Scientist: The target is competence protein A from Pasteurellaceae.

Target sequence: MGKFFQFRTTPQLKPIQVGFFWQENTACIVYFEQEQPHTFYFSSKVEADSFLQQFPFNYQLIQGISHQHIWRKTLILPELHSHLKQAEQIIRVLKQSLPLALSEVNIDYHITPLAESHLCQLNLYALRKSNSFDPTAILDCELYCLLRAVGFLTKITETQILEHSFHIQDKFIHFQNQRIIVEKQNNSTKPIIEVDGLPQAQHFPHFYPYLIALGASLWNGKVSI

Starting minibinder: MFRWHDNRRRFSEDEARRLVRMFLREFAEESPEERFFIFADFVRGRVSERLFRFFIDLWDEER

Here is the predicted structure of the unmutated complex.
Amino acid sequence: MGKFFQFRTTPQLKPIQVGFFWQENTACIVYFEQEQPHTFYFSSKVEADSFLQQFPFNYQLIQGISHQHIWRKTLILPELHSHLKQAEQIIRVLKQSLPLALSEVNIDYHITPLAESHLCQLNLYALRKSNSFDPTAILDCELYCLLRAVGFLTKITETQILEHSFHIQDKFIHFQNQRIIVEKQNNSTKPIIEVDGLPQAQHFPHFYPYLIALGASLWNGKVSI
Amino acid sequence: MFRWHDNRRRFSEDEARRLVRMFLREFAEESPEERFFIFADFVRGRVSERLFRFFIDLWDEER
Repeated sequence: MGKFFQFRTTPQLKPIQVGFFWQENTACIVYFEQEQPHTFYFSSKVEADSFLQQFPFNYQLIQGISHQHIWRKTLILPELHSHLKQAEQIIRVLKQSLPLALSEVNIDYHITPLAESHLCQLNLYALRKSNSFDPTAILDCELYCLLRAVGFLTKITETQILEHSFHIQDKFIHFQNQRIIVEKQNNSTKPIIEVDGLPQAQHFPHFYPYLIALGASLWNGKVSI
Repeated sequence: MFRWHDNRRRFSEDEARRLVRMFLREFAEESPEERFFIFADFVRGRVSERLFRFFIDLWDEER
């Protein structure tokens, strides 16, 4: 009489990361399969949703969200050593700072210890749910997606991304003090990457939506860039 | 930067229960449905799916 051996599952395949961006009348989807990029454009959200409903692979959607729609607050606090104390502080600040009920917003936060101190930096983020697109999507900031995509296309490291200013659509974008700064004039001494002048731009009918969707698809599991 | 899956936090049962009680207290003036959605949105993506189900069970016990 034999015994049944315990069923052994095979490891699950990592889902394909599908980057999505919608702006005005253009949606763009980018994903990699077998290390090859695939890019699709849609003129409506409904068409993009239909494409995803028919997607033949297991996937994780990452949606680029407009920078202008994200509420941000930065605080310097004594280090918070318990998850409960972190939650209490986060909820208190959000209730005091937002004019909306917290049921109406998506919330995110990032806590960074400050070197050689007993302090931490609390970065709070809120996004009104009326702007949320897919309840299953990871929501990523448009500007982080942009910088990640440009870094990928120019083959520079994350450290090098932080050392550059990016010129696109008459704006200059750079990091300073762990924040993205957007300016109309070049007030930084960092070397400039001309994003609209990249050779890849000529291959896409709408380069900006492609950059955001590409950057979303390349999300690397980090809380920041 | 709404990242729902990379920083999976661990909670002891006691810490989880205290967190649930804190949310029930802080949002006592909201409808029961709104209270739950605020809590669920706060913890989903920051904890494993198993721990998330545990939080839901605790929520049902404490409310």

All structures and outcomes here are predictions rather than measurements, and real binding may differ.

The first mutant is F23V+E34H. The binder's Phe23 rests against the target's Ile91, and its Glu34 against the target's Ser103. How does it fare?

Colleague: It scores below the starting design, and no reliable bound arrangement emerges. Valine may be too short to cover Ile91, but either mutation could be responsible.

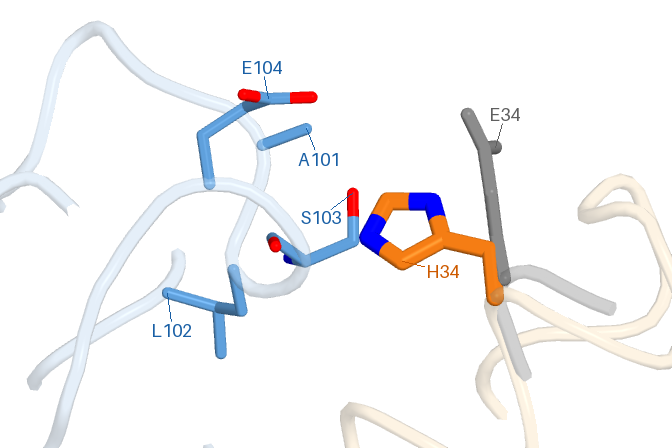
E34H, overlaid on the earlier pose, with the old side chain gray, the new one orange, and target residues Ala101, Leu102, Ser103 and Glu104 blue. The close-ups each come from a single predicted structure, whose polar contacts are dashed; the text counts only contacts that most of the models share.

Scientist: E26R+D41S changes two acidic binder residues, which form salt bridges with the target's Lys95 and Lys129, respectively. What happens?

Colleague: The pair is predicted to destabilize the complex, and the binder's placement is uncertain. Arginine would put like charges together and serine cannot form a salt bridge, so both may contribute.

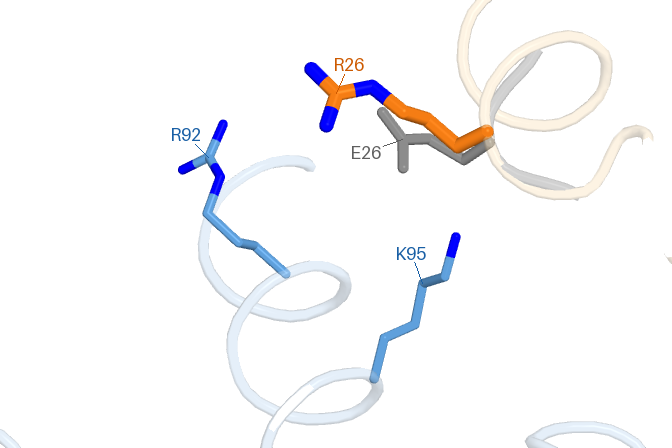
E26R, overlaid on the earlier pose, near target Arg92 and Lys95.

Scientist: And F42V? Phe42, in the binder's second helix, lies against the target's Ala87, Ile90, Ile91 and Tyr109.

Colleague: That mutant is predicted to bind more weakly. Its contacts can't be assigned with confidence, but valine probably leaves much of this hydrophobic patch uncovered.

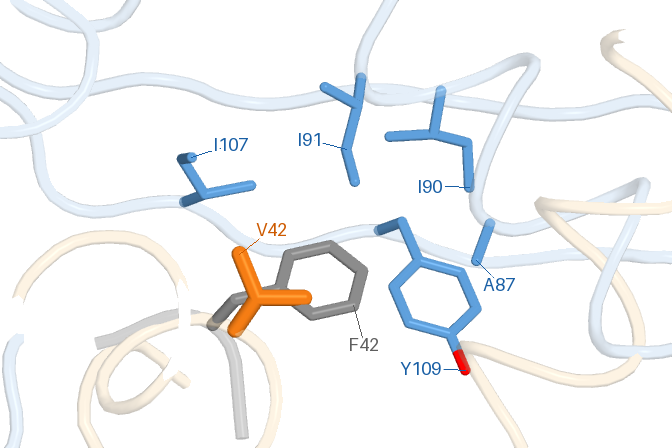
F42V with target Ala87, Ile90, Ile91, Ile107 and Tyr109.

Scientist: In the binder's first helix, Arg18 touches the target's Leu84. What does R18F do?

Colleague: It is inferior by the score. A ring beside leucine is chemically reasonable, and with no dependable structure, the contacts don't explain the loss.

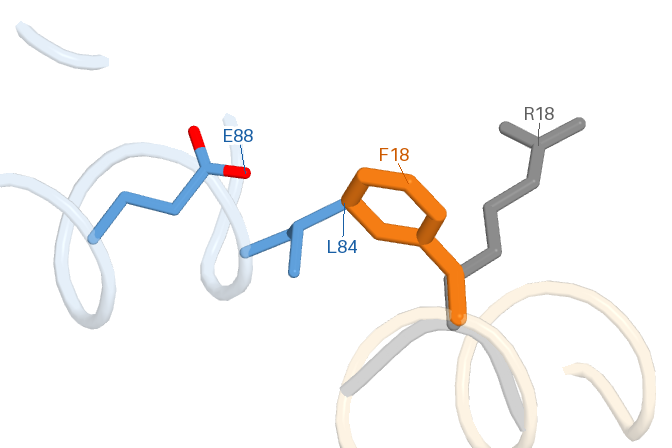
R18F, overlaid on the earlier pose, near target Leu84 and Glu88.

Scientist: What about F11H, where the binder's loop meets the target's His83?

Colleague: It is predicted to be deleterious. The docking is unresolved, though a smaller, more polar ring may make a poorer packing partner.

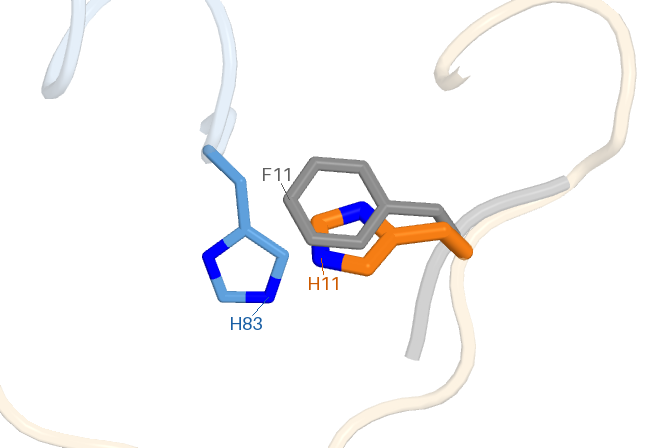
F11H, overlaid on the earlier pose, beside target His83.

Scientist: E26D+F42A alters both the salt bridge to the target's Lys95 and the ring over its Ile90 and Ile91. How does that compare?

Colleague: It scores below the start, which remains the incumbent. No trustworthy pose is found. Aspartate keeps the charge with less reach, while alanine removes the ring, and either could matter.

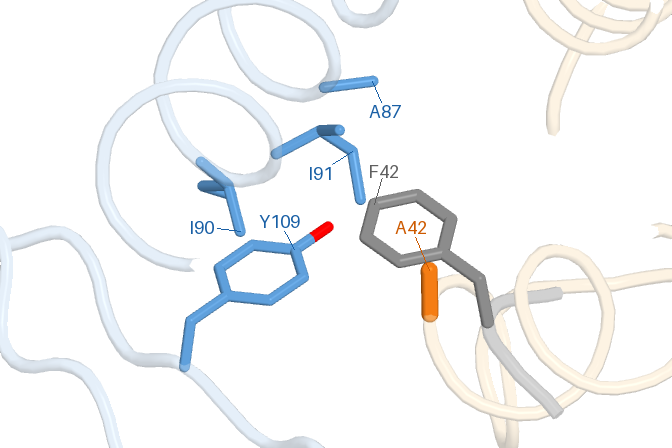
F42A, overlaid on the earlier pose, with target Ala87, Ile90, Ile91 and Tyr109.

Scientist: Trp4, in the binder's N-terminal loop, has no consistent contact with the target. What comes of W4L?

Colleague: It is predicted to bind more tightly and becomes the incumbent. Leu4 nestles among the target's Tyr125, Asp140, Cys141 and Tyr144, and its backbone hydrogen-bonds to Asp108. The binder's backbone also gains hydrogen bonds from Met1 to the target's Ala137, and from Arg3 to its Leu139 and Trp219. Leucine seems to fit where tryptophan cannot, letting the whole segment settle.

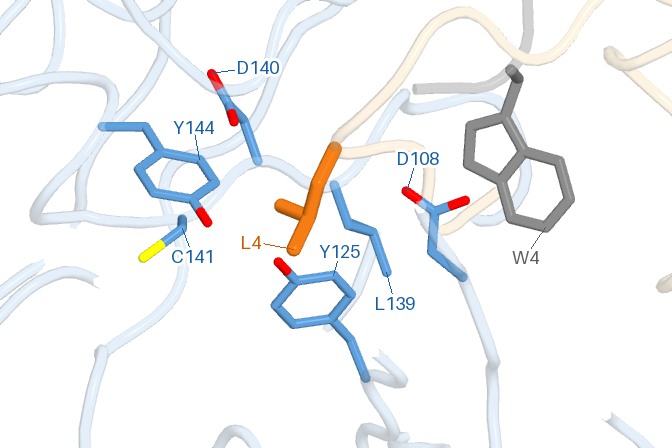
W4L, with the old binder overlaid on the new pose, among target Asp108, Tyr125, Asp140, Cys141 and Tyr144.

Scientist: The binder's Arg9 leans on the target's His83 and Tyr109, and hydrogen-bonds to Gln86 and Tyr109. How does R9F do?

Colleague: It scores far above the incumbent and is carried forward. Phe9 gives up those hydrogen bonds, keeps both ring neighbours and adds the target's Ala87. Nearby, the binder's His5 gains hydrogen bonds to the target's His110 and Val223, and its Arg10 now touches His83, although its Arg3 stops packing against the target's Trp219. This partly aromatic surface probably suits a nonpolar ring better than a charge.

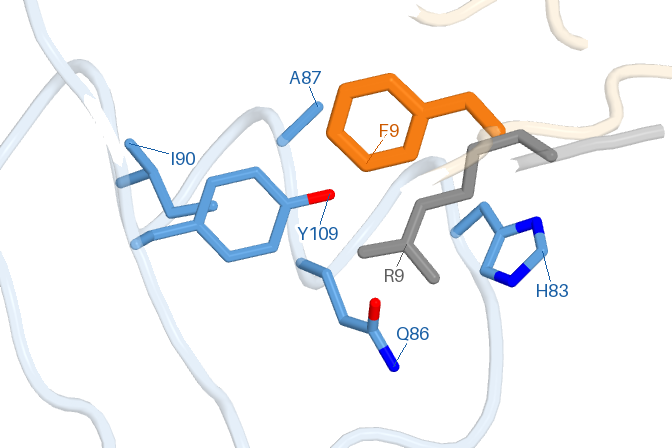
R9F with target His83, Gln86, Ala87, Ile90 and Tyr109.

Scientist: Next is M22F+F37Q. The binder's Met22 contacts the target's Glu88 and Ile91, while its Phe37, in the second helix, has no regular partner on the target.

Colleague: Together they are predicted to stabilize the complex, giving a new incumbent. Phe22 keeps methionine's contacts and reaches the target's Arg92, while Gln37 only grazes its Lys129. Broader packing by the ring may help, as may a polar residue at the interface's edge, but their effects can't be separated.

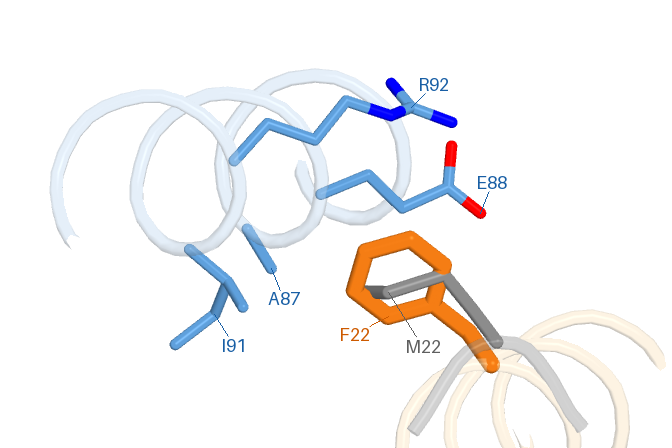
M22F with target Ala87, Glu88, Ile91 and Arg92.

Scientist: What of H5F+F9W? The binder's His5 sits against the target's His110, Tyr125 and Val223, hydrogen-bonding to Tyr125 and the backbones of Val223 and Ile225. Its Phe9 covers the target's His83, Ala87 and Tyr109.

Colleague: This mutant is inferior to the incumbent by the score. Trp9 adds contact with the target's Gln86 and Ile90 and a hydrogen bond to Tyr109, while Phe5 loses histidine's side-chain hydrogen bonds. That loss may outweigh the extra packing, though this pair alone can't show it.

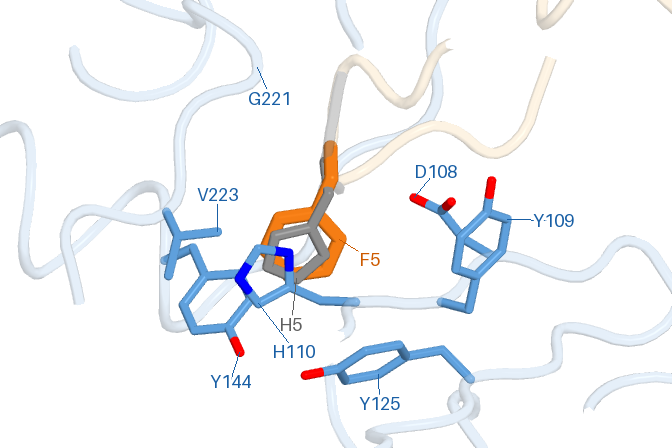
H5F in the double mutant, with target Tyr109, His110, Tyr125 and Val223.

Scientist: And H5F alone, replacing that same hydrogen-bonded histidine?

Colleague: Weaker binding is predicted here too. Phe5 keeps the packing and a backbone hydrogen bond to the target's Asp108, and adds contact with its Tyr109. Histidine's value therefore seems to lie in its polar ring nitrogens. Whether F9W does any harm stays open.

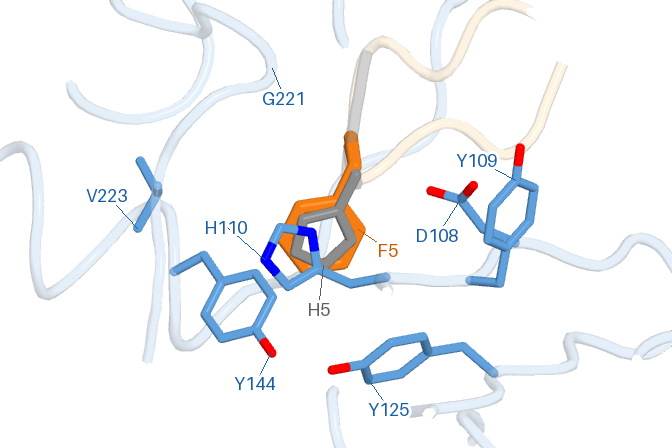
H5F with target Asp108, Tyr109, His110, Tyr125 and Val223.

Scientist: L4F changes the binder's leucine among the target's Tyr125, Asp140, Cys141 and Tyr144. What is the result?

Colleague: It scores far below the incumbent. Phe4 retains those neighbours and even reaches the target's Ile70, so the contacts alone don't account for it. Since leucine also outranks tryptophan, I infer that this pocket accommodates bulky aromatic rings poorly.

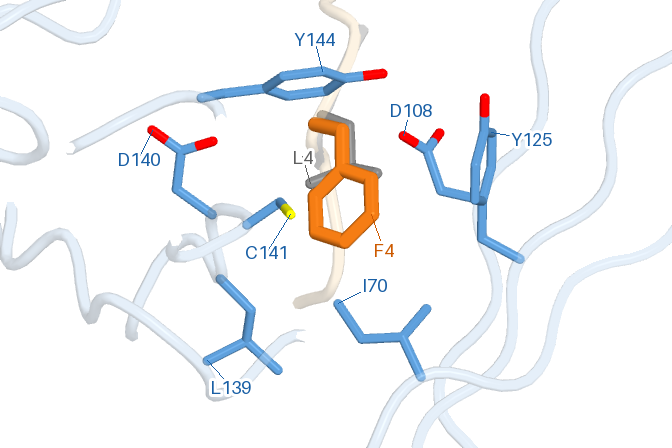
L4F with target Ile70, Tyr125, Asp140, Cys141 and Tyr144.

Scientist: The binder's Arg10 touches the target's His83 and hydrogen-bonds to it through the backbone. What about R10Q?

Colleague: It is predicted to be about neutral, so the incumbent stays. Gln10 loses the packing but keeps the backbone bond, suggesting that the side chain matters little.

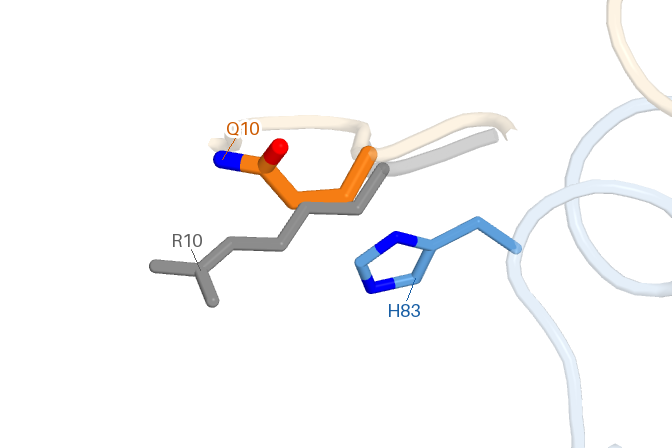
R10Q beside target His83.

Scientist: And F27I? Phe27, in the binder's first helix, meets the target's Ile91, Lys95 and Leu102.

Colleague: It scores roughly level with the incumbent and isn't kept. Ile27 only brushes Lys95 and Leu102, but the binder's Glu26 now packs against that lysine and its Glu29 forms a salt bridge with it, which may compensate.

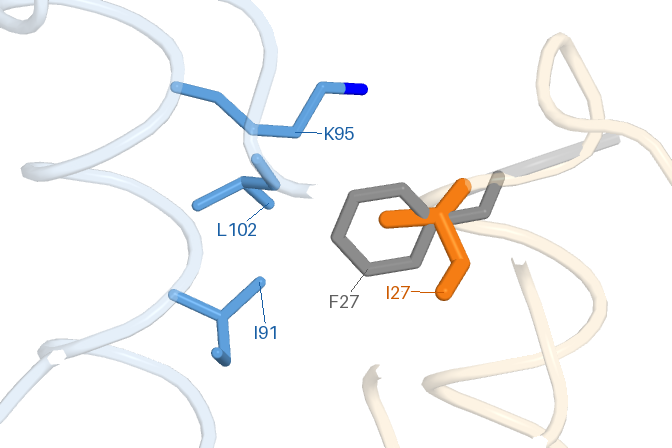
F27I with target Ile91, Lys95 and Leu102.

Scientist: The binder's Asn7 hydrogen-bonds to the target's Asp108 and the backbone of Tyr109, and also rests on that tyrosine. How does N7K fare?

Colleague: The mutation is predicted to be deleterious. Lys7 still touches Tyr109 but loses both hydrogen bonds, and forms no salt bridge with Asp108. A short, well-placed amide apparently serves better than a long chain of opposite charge.

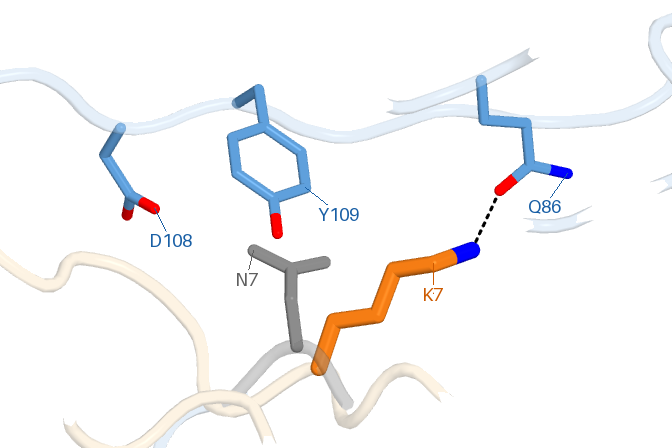
N7K with target Gln86, Asp108 and Tyr109.

Scientist: Consider F11M+F42A. In the incumbent, Phe11 contacts the target's His83 and Leu84, and Phe42 its Ala87, Ile90, Ile91 and Ile107.

Colleague: This one is predicted to bind far more weakly. Met11 keeps both partners, whereas Ala42 scarcely reaches Ile91, and the binder's Asn7 loses its bond to the target's Asp108. Vacating the hydrophobic patch is the likely cause, in line with F42V, but F11M may contribute.

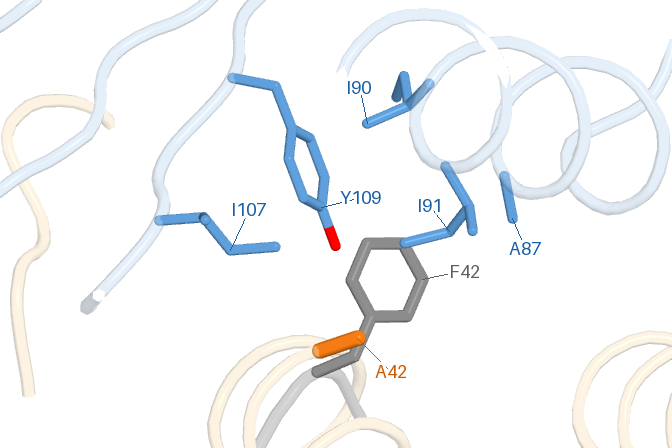
F42A with target Ala87, Ile90, Ile91, Ile107 and Tyr109.

Scientist: The backbone of the binder's Arg3 hydrogen-bonds to the target's Leu139 and Trp219. What does R3N do?

Colleague: It scores below the incumbent. Asn3 loses both bonds and just skims the target's Asp108. The binder's Met1, Phe2 and Leu4 also lose contacts with the target's Ala137, Ile70 and Tyr125, respectively. Asparagine may favor a different backbone shape, shifting its neighbours with it.

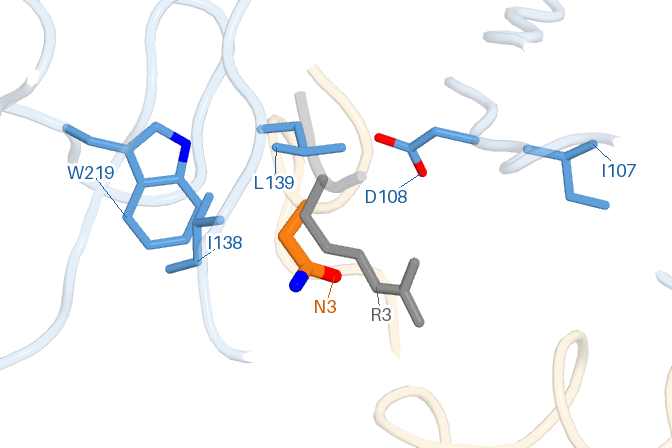
R3N with target Asp108, Ile138, Leu139 and Trp219.

Scientist: Which design ranks highest overall?

Colleague: The one carrying W4L+R9F+M22F+F37Q, which scores far above the start and has a confidently predicted interface.

Final sequence: MFRLHDNRFRFSEDEARRLVRFFLREFAEESPEERFQIFADFVRGRVSERLFRFFIDLWDEER

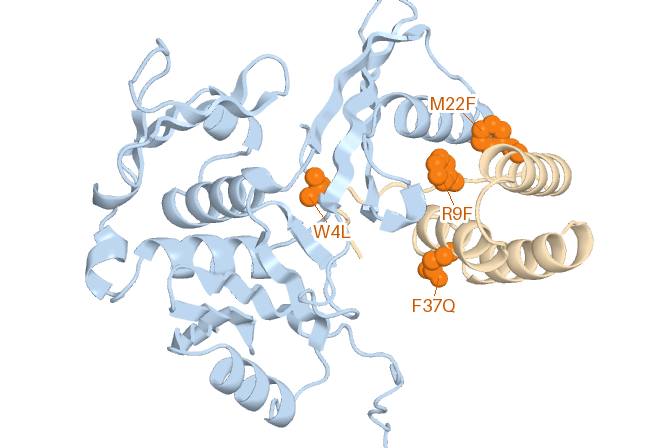
The final complex, with the target pale blue, the binder pale orange, and side chains that differ from the start as orange spheres.

Scientist: So what does this target want from a binder?

Colleague: The predictions favor an N-terminal loop fitted closely against the target's strands. On the binder, that means Arg3 with its backbone hydrogen bonds, leucine at position 4, and the hydrogen-bonding side chains of His5 and Asn7. Phe2 packs extensively there too, though no mutant tests it.

Against the target's helix from His83 to Arg92, they favor phenylalanine at binder positions 9 and 42, and prefer it to histidine at 11. Arg18 outranks phenylalanine. Support for the binder's Phe22, Phe23 and Gln37, and for its salt-bridging Glu26 and Asp41, comes only from paired mutations, while positions 10 and 27 tolerate the replacements tried.

They disfavor aromatic bulk at position 4, small side chains at 42, and giving up the hydrogen bonds at 5 and 7. Touching more of the target does not by itself bring tighter predicted binding, since each side chain also has to suit the shape and polarity of its site.